The target was the Crinkler effector protein N-terminal domain-containing protein from Phytophthora.

Target sequence: MVQLFCAIVGEAGSALPVKIDQSETVGDLKKAIKGEKKNGLKDVDADKLQLFLAKKNSVWLRDDDSLDAMLRSGTVDTSCMKMRASWKLNKPSLFGPGVSLGEDVVHLLVVVPEGAGIGVERDIMSVSGCCTDGS

Starting minibinder: GRELIALQRAQIAEIEAAGGDIEELIDIVYIGYYESSNYLEQLQSPEARDTFYLMMRQLNKVDPDTITDKEVREYAKEAMRLHRQLIVELENN

The predicted pose of the binder on its target:
């Protein structure tokens, strides 16, 4: 059982702790993350979350202003490996036995897919009418 | 200095143990790219470079166009793209 810090891409300061057994899968971790951010992710299936290992040059990304800037940008550093749902968390390259988790860092970056095409498209109404009324 | 070579030896053993399982091969090689990137300076040694090329040759035995699952096919192509990109960086030095 380990505690992993997960940060949501797009939300600066979003790091949250998630407890999980290292024998579980990345897919199980997605479910645990959804459970910890229940209200923010209630409309997102756990299997739609994209997880990236928050590691660069063999070092976990620090939970600092640089991380917050990346989170606000909505992008993931290309050095961060995208993780597949079937992988066991105890893989040596992930969270194997003896892994050092450090302090004041994040271990995972979470990309939440946009609700593609689900939004009620109202842009033609909103764009045409209201902006010029203050004229 | 020898962290990358130790990881590479484990990866070769994993490839052999996979017994031709395509998704497992792609996983090993994909992860191997990020391990090589984590120890990029060690990849300059001839032994580490030769092993990296060997892994790329294992992946190149897979034709992604024969993979029917679209997600697995795109995953294979991404693993190949990453390795080819790193080969270019190595050859330009």
């Amino acid at each position: 059982m380990v505690q992993l810090f997960c940060a949501i891409v797009g939300e600066a300061g979003s790091a949250l702790p998630v407890k999980i057994d290292q024998s579980e899968t990345v897919g199980d971790l997605k479910k645990a993350i959804k459970g910890e951010k229940k209200n923010g992710l209630k409309d997102v299936d756990a299997d739609k979350l994209q997880l990236f290992l928050a590691k660069k040059n063999s070092v976990w990304l620090r939970d600092d202003d640089s991380l917050d800037a990346m989170l606000r940008s909505g992008t993931v550093d290309t050095s961060c490996m995208k993780m597949r749902a079937s992988w066991k968390l105890n893989k040596p390259s992930l969270f194997g036995p003896g892994v050092s988790l450090g302090e004041d860092v994040v271990h995972l970056l979470v990309v939440v897919p946009e609700g593609a095409g689900i939004g009620v498209e109202r842009d033609i109404m909103s764009v045409s009418g209201c902006c010029t009324d203050g004229s | 200095g020898r962290e990358l070579i130790a990881l590479q030896r484990a990866q070769i053993a994993e490839i052999e143990a996979a017994g031709g399982d395509i998704e497992e091969l792609i996983d090993i090689v994909y992860i191997g790219y990020y391990e090589s990137s984590n120890y990029l300076e060690q990849l300059q040694s001839p032994e580490a470079r030769d092993t990296f090329y060997l892994m790329m040759r294992q992946l190149n035995k897979v034709d992604p166009d024969t993979i029917t699952d679209k997600e697995v096919r795109e995953y294979a192509k991404e693993a190949m793209r990453l390795h080819r990109q790193l080969i270019v960086e190595l050859e330009n030095n």

None of these binders was made or assayed; all structures and binding outcomes are predictions.

## Mutant 1: N38E+P46R

The starting binder served as the template. Its N38, on helix 2, lay against target N57 and S58 and hydrogen-bonded to their backbone, while P46 had no stable contact. Predicted binding was far weaker, and the mutant could not be placed reliably. Glutamate lacks asparagine's hydrogen-bond donor, which may have mattered, though losing the proline could also have contributed.

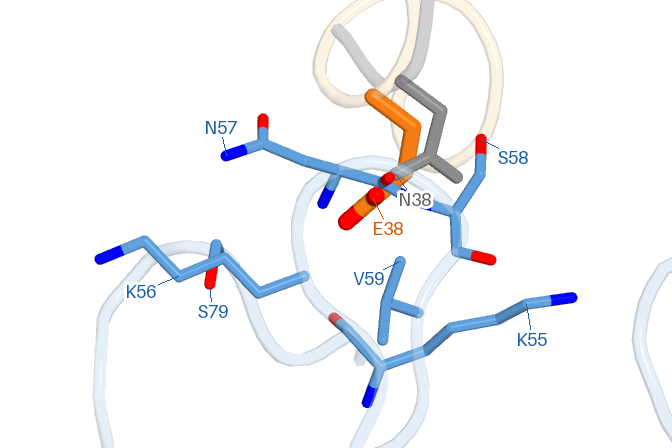
N38E overlaid on the template's pose, with the old side chain gray, the new one orange and target residues, including N57 and S58, blue. The close-ups each come from a single predicted structure, whose polar contacts are dashed; the discussion ignores those that don't recur across predictions.

## Mutant 2: N38L+Y75I

Leucine replaced the amide that bonded to target N57 and S58, and isoleucine replaced the helix 5 tyrosine that rested on target R84. The mutant underperformed badly in silico, with no dependable binding mode. Leucine's side chain cannot hydrogen-bond, a plausible cost that could not be separated from that of Y75I.

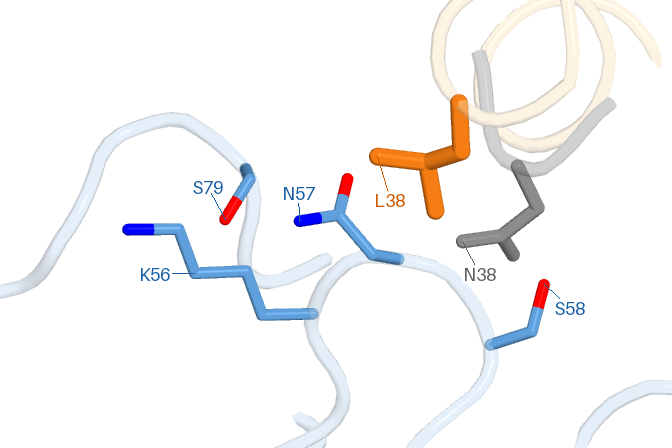
N38L beside target K56, N57, S58 and S79.

## Mutant 3: Y34F+E71T

Binder Y34 sat against target S79 and M81, while E71 only grazed target R84. The modelled interface deteriorated sharply, leaving the binder's position uncertain. Phenylalanine keeps the ring, so the missing hydroxyl or the loss of a negative charge near target R84 may have been responsible.

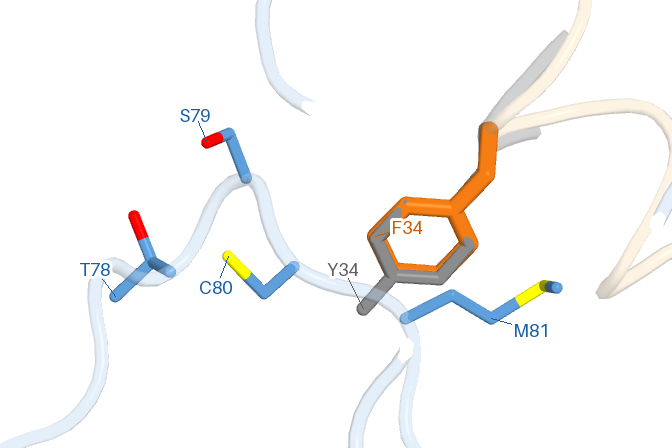
Y34F beside the target stretch from T78 to M81.

## Mutant 4: Q11I+Q85E

Neither binder glutamine, on helices 1 and 5, touched the target consistently. Predicted binding was much weaker. The new residues also made no lasting contact, but the binder sat differently on the target. Local contacts did not explain the result.

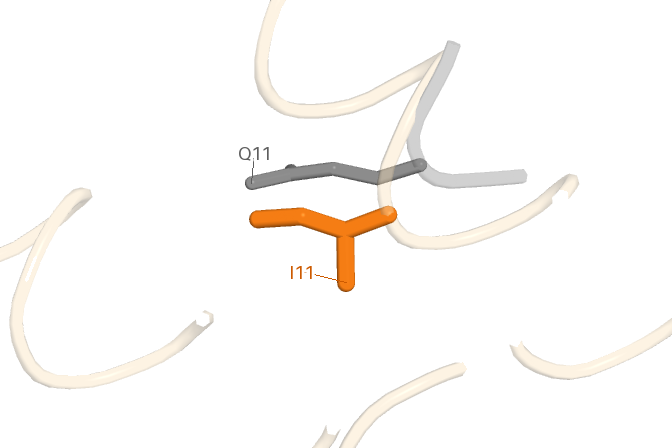
Q11I with the template overlaid on the mutant's pose and no target residue near enough to draw.

## Mutant 5: Y34M+N38Q

Both edits fell on binder helix 2, where Y34 met target S79 and M81 and N38 bonded to target N57 and S58. The mutant underperformed by a wide margin in silico and had no convincing placement. Glutamine's extra carbon may have mispositioned the amide, or flexible methionine may have been a poor substitute for a flat ring.

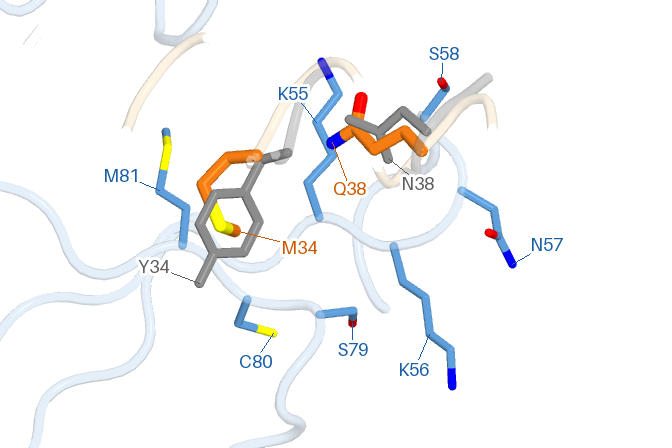
Y34M+N38Q on the template's pose, near target N57, S58, S79 and M81.

## Mutant 6: E35D+Y75R

Binder E35 touched and hydrogen-bonded to target S93, and Y75 leaned on target R84. A large deterioration of the modelled interface followed, and no contacts could be assigned with confidence. Aspartate was perhaps too short to reach the serine, and the new arginine may have repelled target R84.

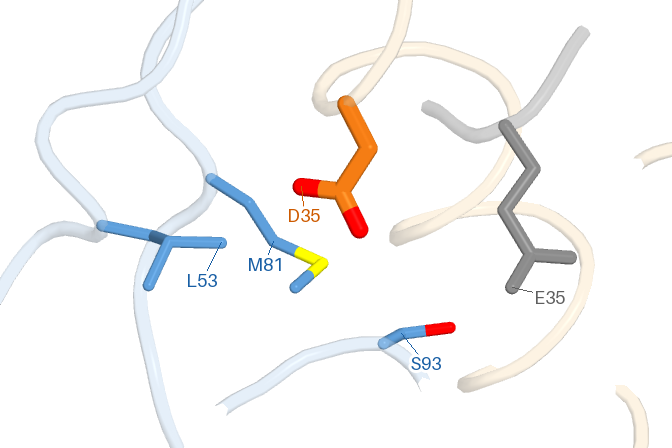
E35D on the template's pose, near target L53, M81 and S93.

## Mutant 7: Y34V+S37E

The template's Y34 covered target S79 and M81, whereas its S37 just brushed target N57. Predicted binding became far weaker, with no clear docking position. Valine has less reach than tyrosine and suits helices poorly, either of which could have hurt, as could the added charge.

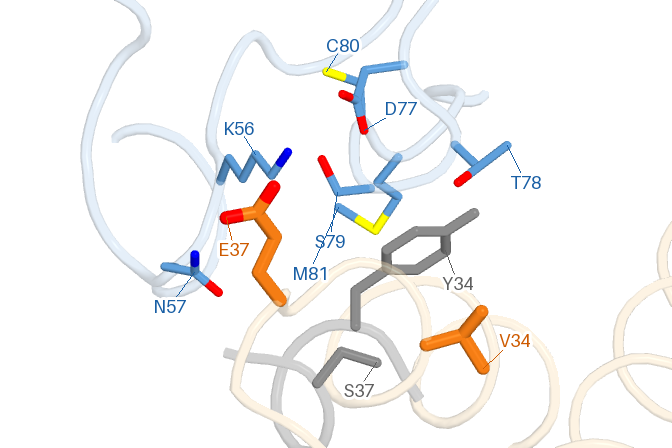
Y34V+S37E on the template's pose, near target N57, S79 and M81.

## Mutant 8: R2K+Y75K

Binder R2 lay in a loop without a regular target partner, and Y75 contacted target R84. In silico, the mutant greatly underperformed, and its placement was unresolved. Because R2K was conservative, the likelier cause was a positive lysine beside the target's arginine, although neither edit was tried alone.

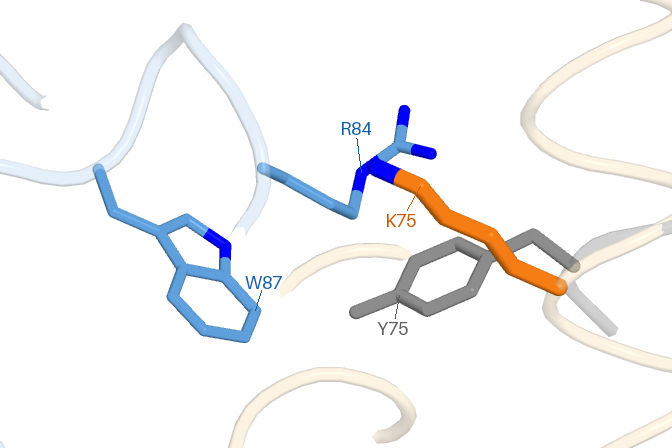
Y75K on the template's pose, near target R84 and W87.

## Mutant 9: S37L+L40K

Binder S37 made only glancing contact with target N57, and L40, on helix 3, had no persistent partner. The modelled interface improved. L37 now rested against target S79, K40 made no stable contact, and N38 stopped packing against target N57 while keeping its hydrogen bonds. Leucine probably extended the contact surface of helix 2, though a more polar residue at position 40 might also have helped. Both edits were carried into the template.

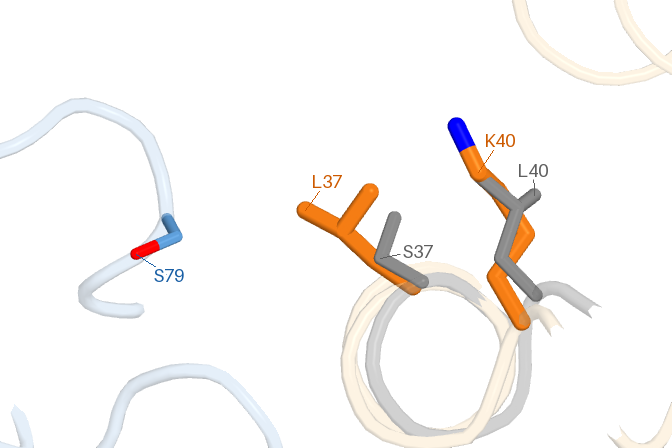
S37L+L40K shown with target S79.

## Mutant 10: D27I+Y34L

In the new template, D27 formed a salt bridge with target R84 and both touched and hydrogen-bonded to target W87; Y34 lay on target S79 and M81. Predicted binding was much weaker, and no trustworthy complex emerged. Isoleucine could supply neither polar interaction, a likely penalty alongside the loss of the tyrosine ring.

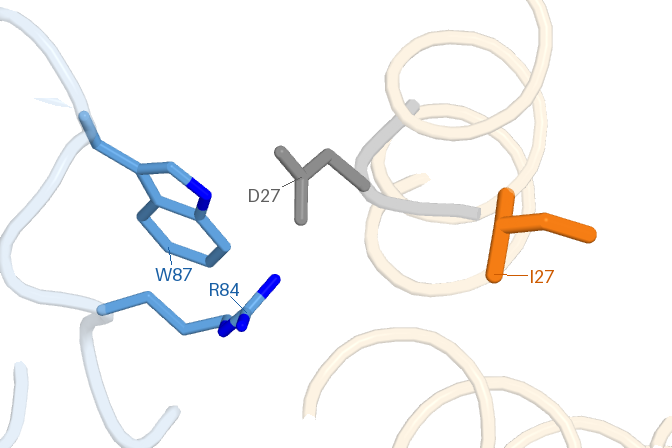
D27I on the template's pose, near target R84 and W87.

## Mutant 11: D27L+N38E

These edits replaced the aspartate that engaged target R84 and W87 and the asparagine bonded to the backbone of target N57 and S58. The modelled interface deteriorated severely. The binder had no well-defined position, plausibly because polar anchors at both ends of the helix 2 contact face had changed.

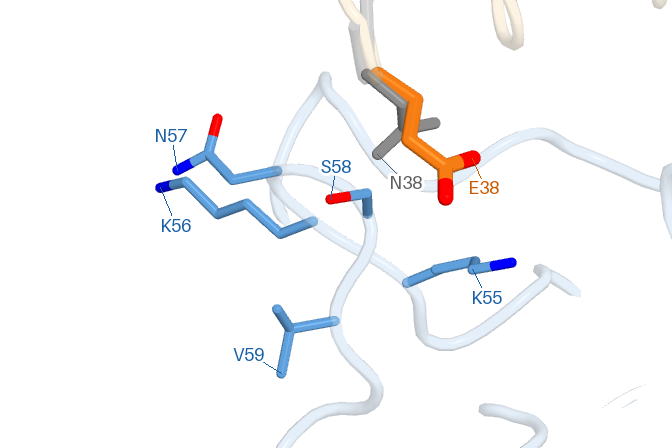
N38E on the template's pose, near the target stretch from K55 to V59.

## Mutant 12: E14M+Y34A

Binder E14 scarcely reached target K91, while Y34 pressed against target S79 and M81. This pair heavily underperformed the template in silico and gave no reliable pose. Alanine presumably left the tyrosine's space unfilled, though an effect of E14M could not be excluded.

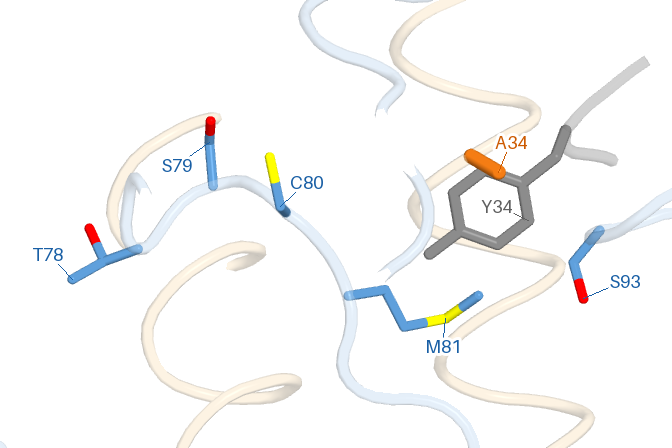
Y34A near target S79, M81 and S93.

## Mutant 13: Q44R+Y75M

Binder Q44, on helix 3, had no sustained target contact, and Y75 lay against target R84. Predicted binding was stronger. M75 reached both R84 and W87 of the target, and binder E71 now packed against target R84 and formed a salt bridge with it. Binder R44 found no steady partner. Flexible, uncharged methionine may have fitted this patch better and let E71 approach, although Q44R could have contributed indirectly. The template took on both edits.

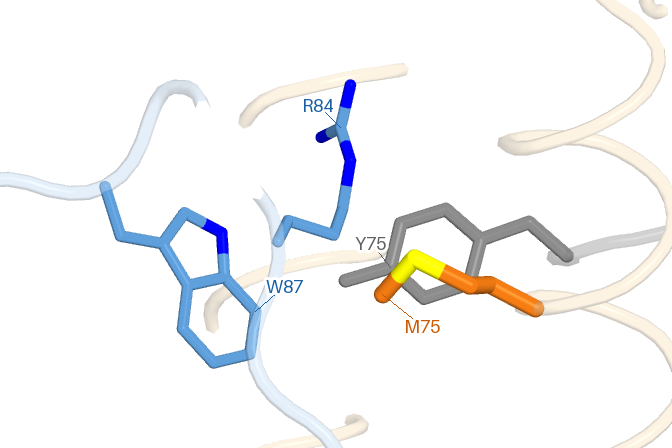
Y75M beside target R84 and W87.

## Mutant 14: I31F+L37E

Binder I31 nestled among target M81, W87 and K91, and L37 touched target S79. The modelled interface deteriorated greatly, and the binding mode became uncertain. Phenylalanine may have crowded a snug site, while glutamate gave up leucine's nonpolar surface.

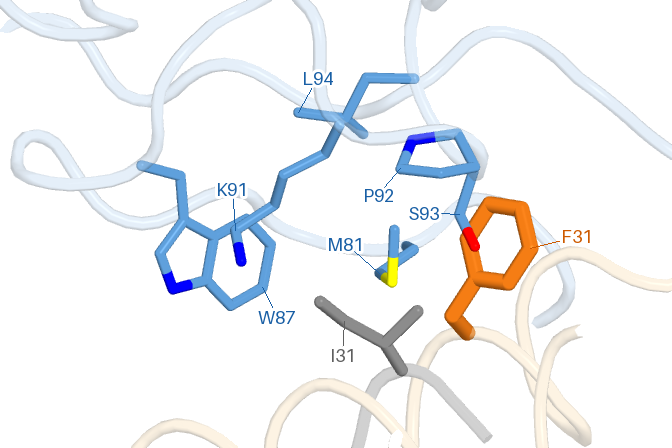
I31F on the template's pose, near target M81, W87 and K91.

## Mutant 15: E71Q+M75Y

One edit neutralized binder E71, which was salt-bridged to target R84; the other restored tyrosine where M75 touched target R84 and W87. Predicted binding was far weaker. Q71 had no lasting contact, and Y75 touched only target R84. Since binder R44 was still present, this supported the idea that the helix 5 pair mattered, without separating their roles.

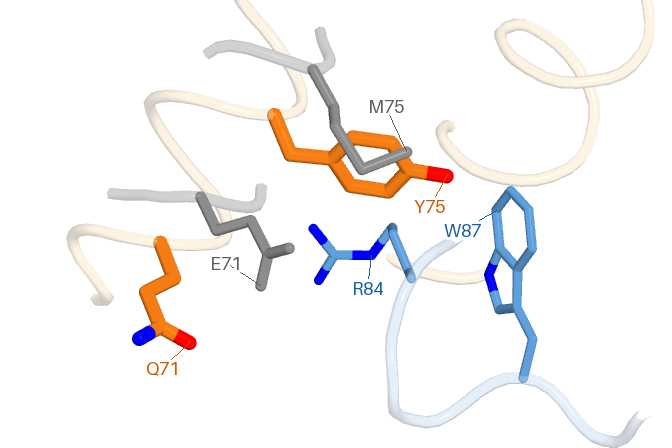
E71Q+M75Y beside target R84 and W87.

## Mutant 16: Y34L+N38T

In this template, Y34 contacted target S79 and M81, and N38 lay against and hydrogen-bonded to both target N57 and S58. The mutant underperformed drastically in silico and could not be positioned with confidence. Leucine probably lacked the ring's reach, threonine the amide's bonding geometry, or both.

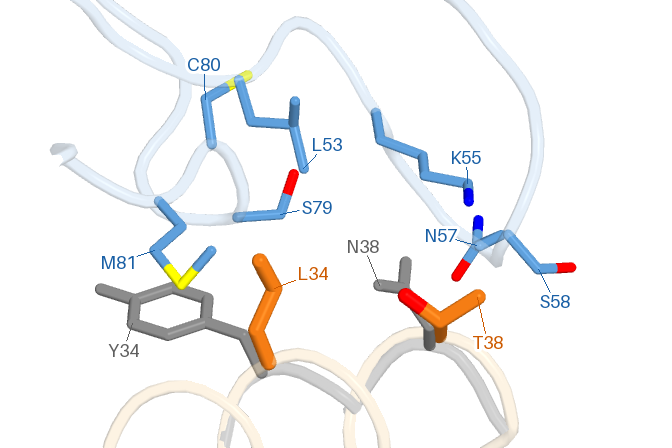
Y34L+N38T on the template's pose, near target N57, S58, S79 and M81.

## The resulting design

Mutant 13 was the best overall. It carried S37L+L40K+Q44R+Y75M, had a confidently modelled interface and far outperformed the starting binder in silico.

Final sequence: GRELIALQRAQIAEIEAAGGDIEELIDIVYIGYYESLNYKEQLRSPEARDTFYLMMRQLNKVDPDTITDKEVREMAKEAMRLHRQLIVELENN

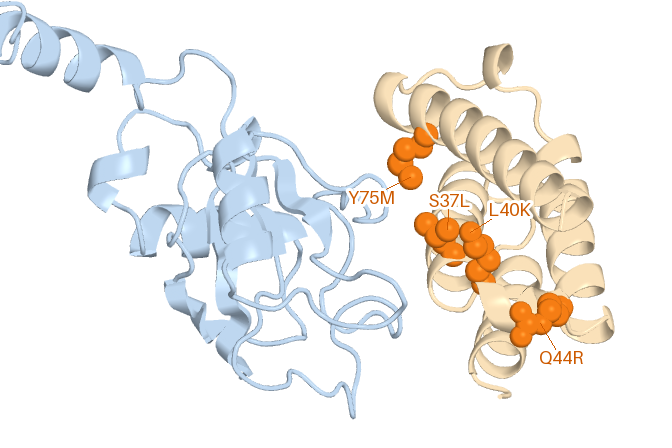
The final complex, with the target pale blue, the binder pale orange and side chains that differ from the start as orange spheres.

## What the predictions favored

The predictions favored a binder that laid helix 2 across the target's loops, with a largely nonpolar center and polar anchors on either side. In the center, binder Y30 and I31 met target M81 and W87, Y34 met target S79 and M81, and L37 added packing on target S79. At one end, a short acid, D27, engaged target R84 and W87. Toward the other, E35 hydrogen-bonded to target S93, a short amide, N38, bonded to the backbone of target N57 and S58, and the adjoining Y39 rested on target S58. On helix 5, the preferred pairing was an acid at 71 for target R84 and a flexible, nonpolar methionine at 75 that also reached target W87.

Every mutant that replaced binder D27, Y34 or N38 had much weaker predicted binding, even with edits as mild as Y34F or N38Q. The predictions also disfavored designs with a bulky ring at 31, a shorter acid at 35, glutamate at 37, a neutral residue at 71, or isoleucine or a positive charge at 75. Because all edits came in pairs, these preferences at single positions remained inferences.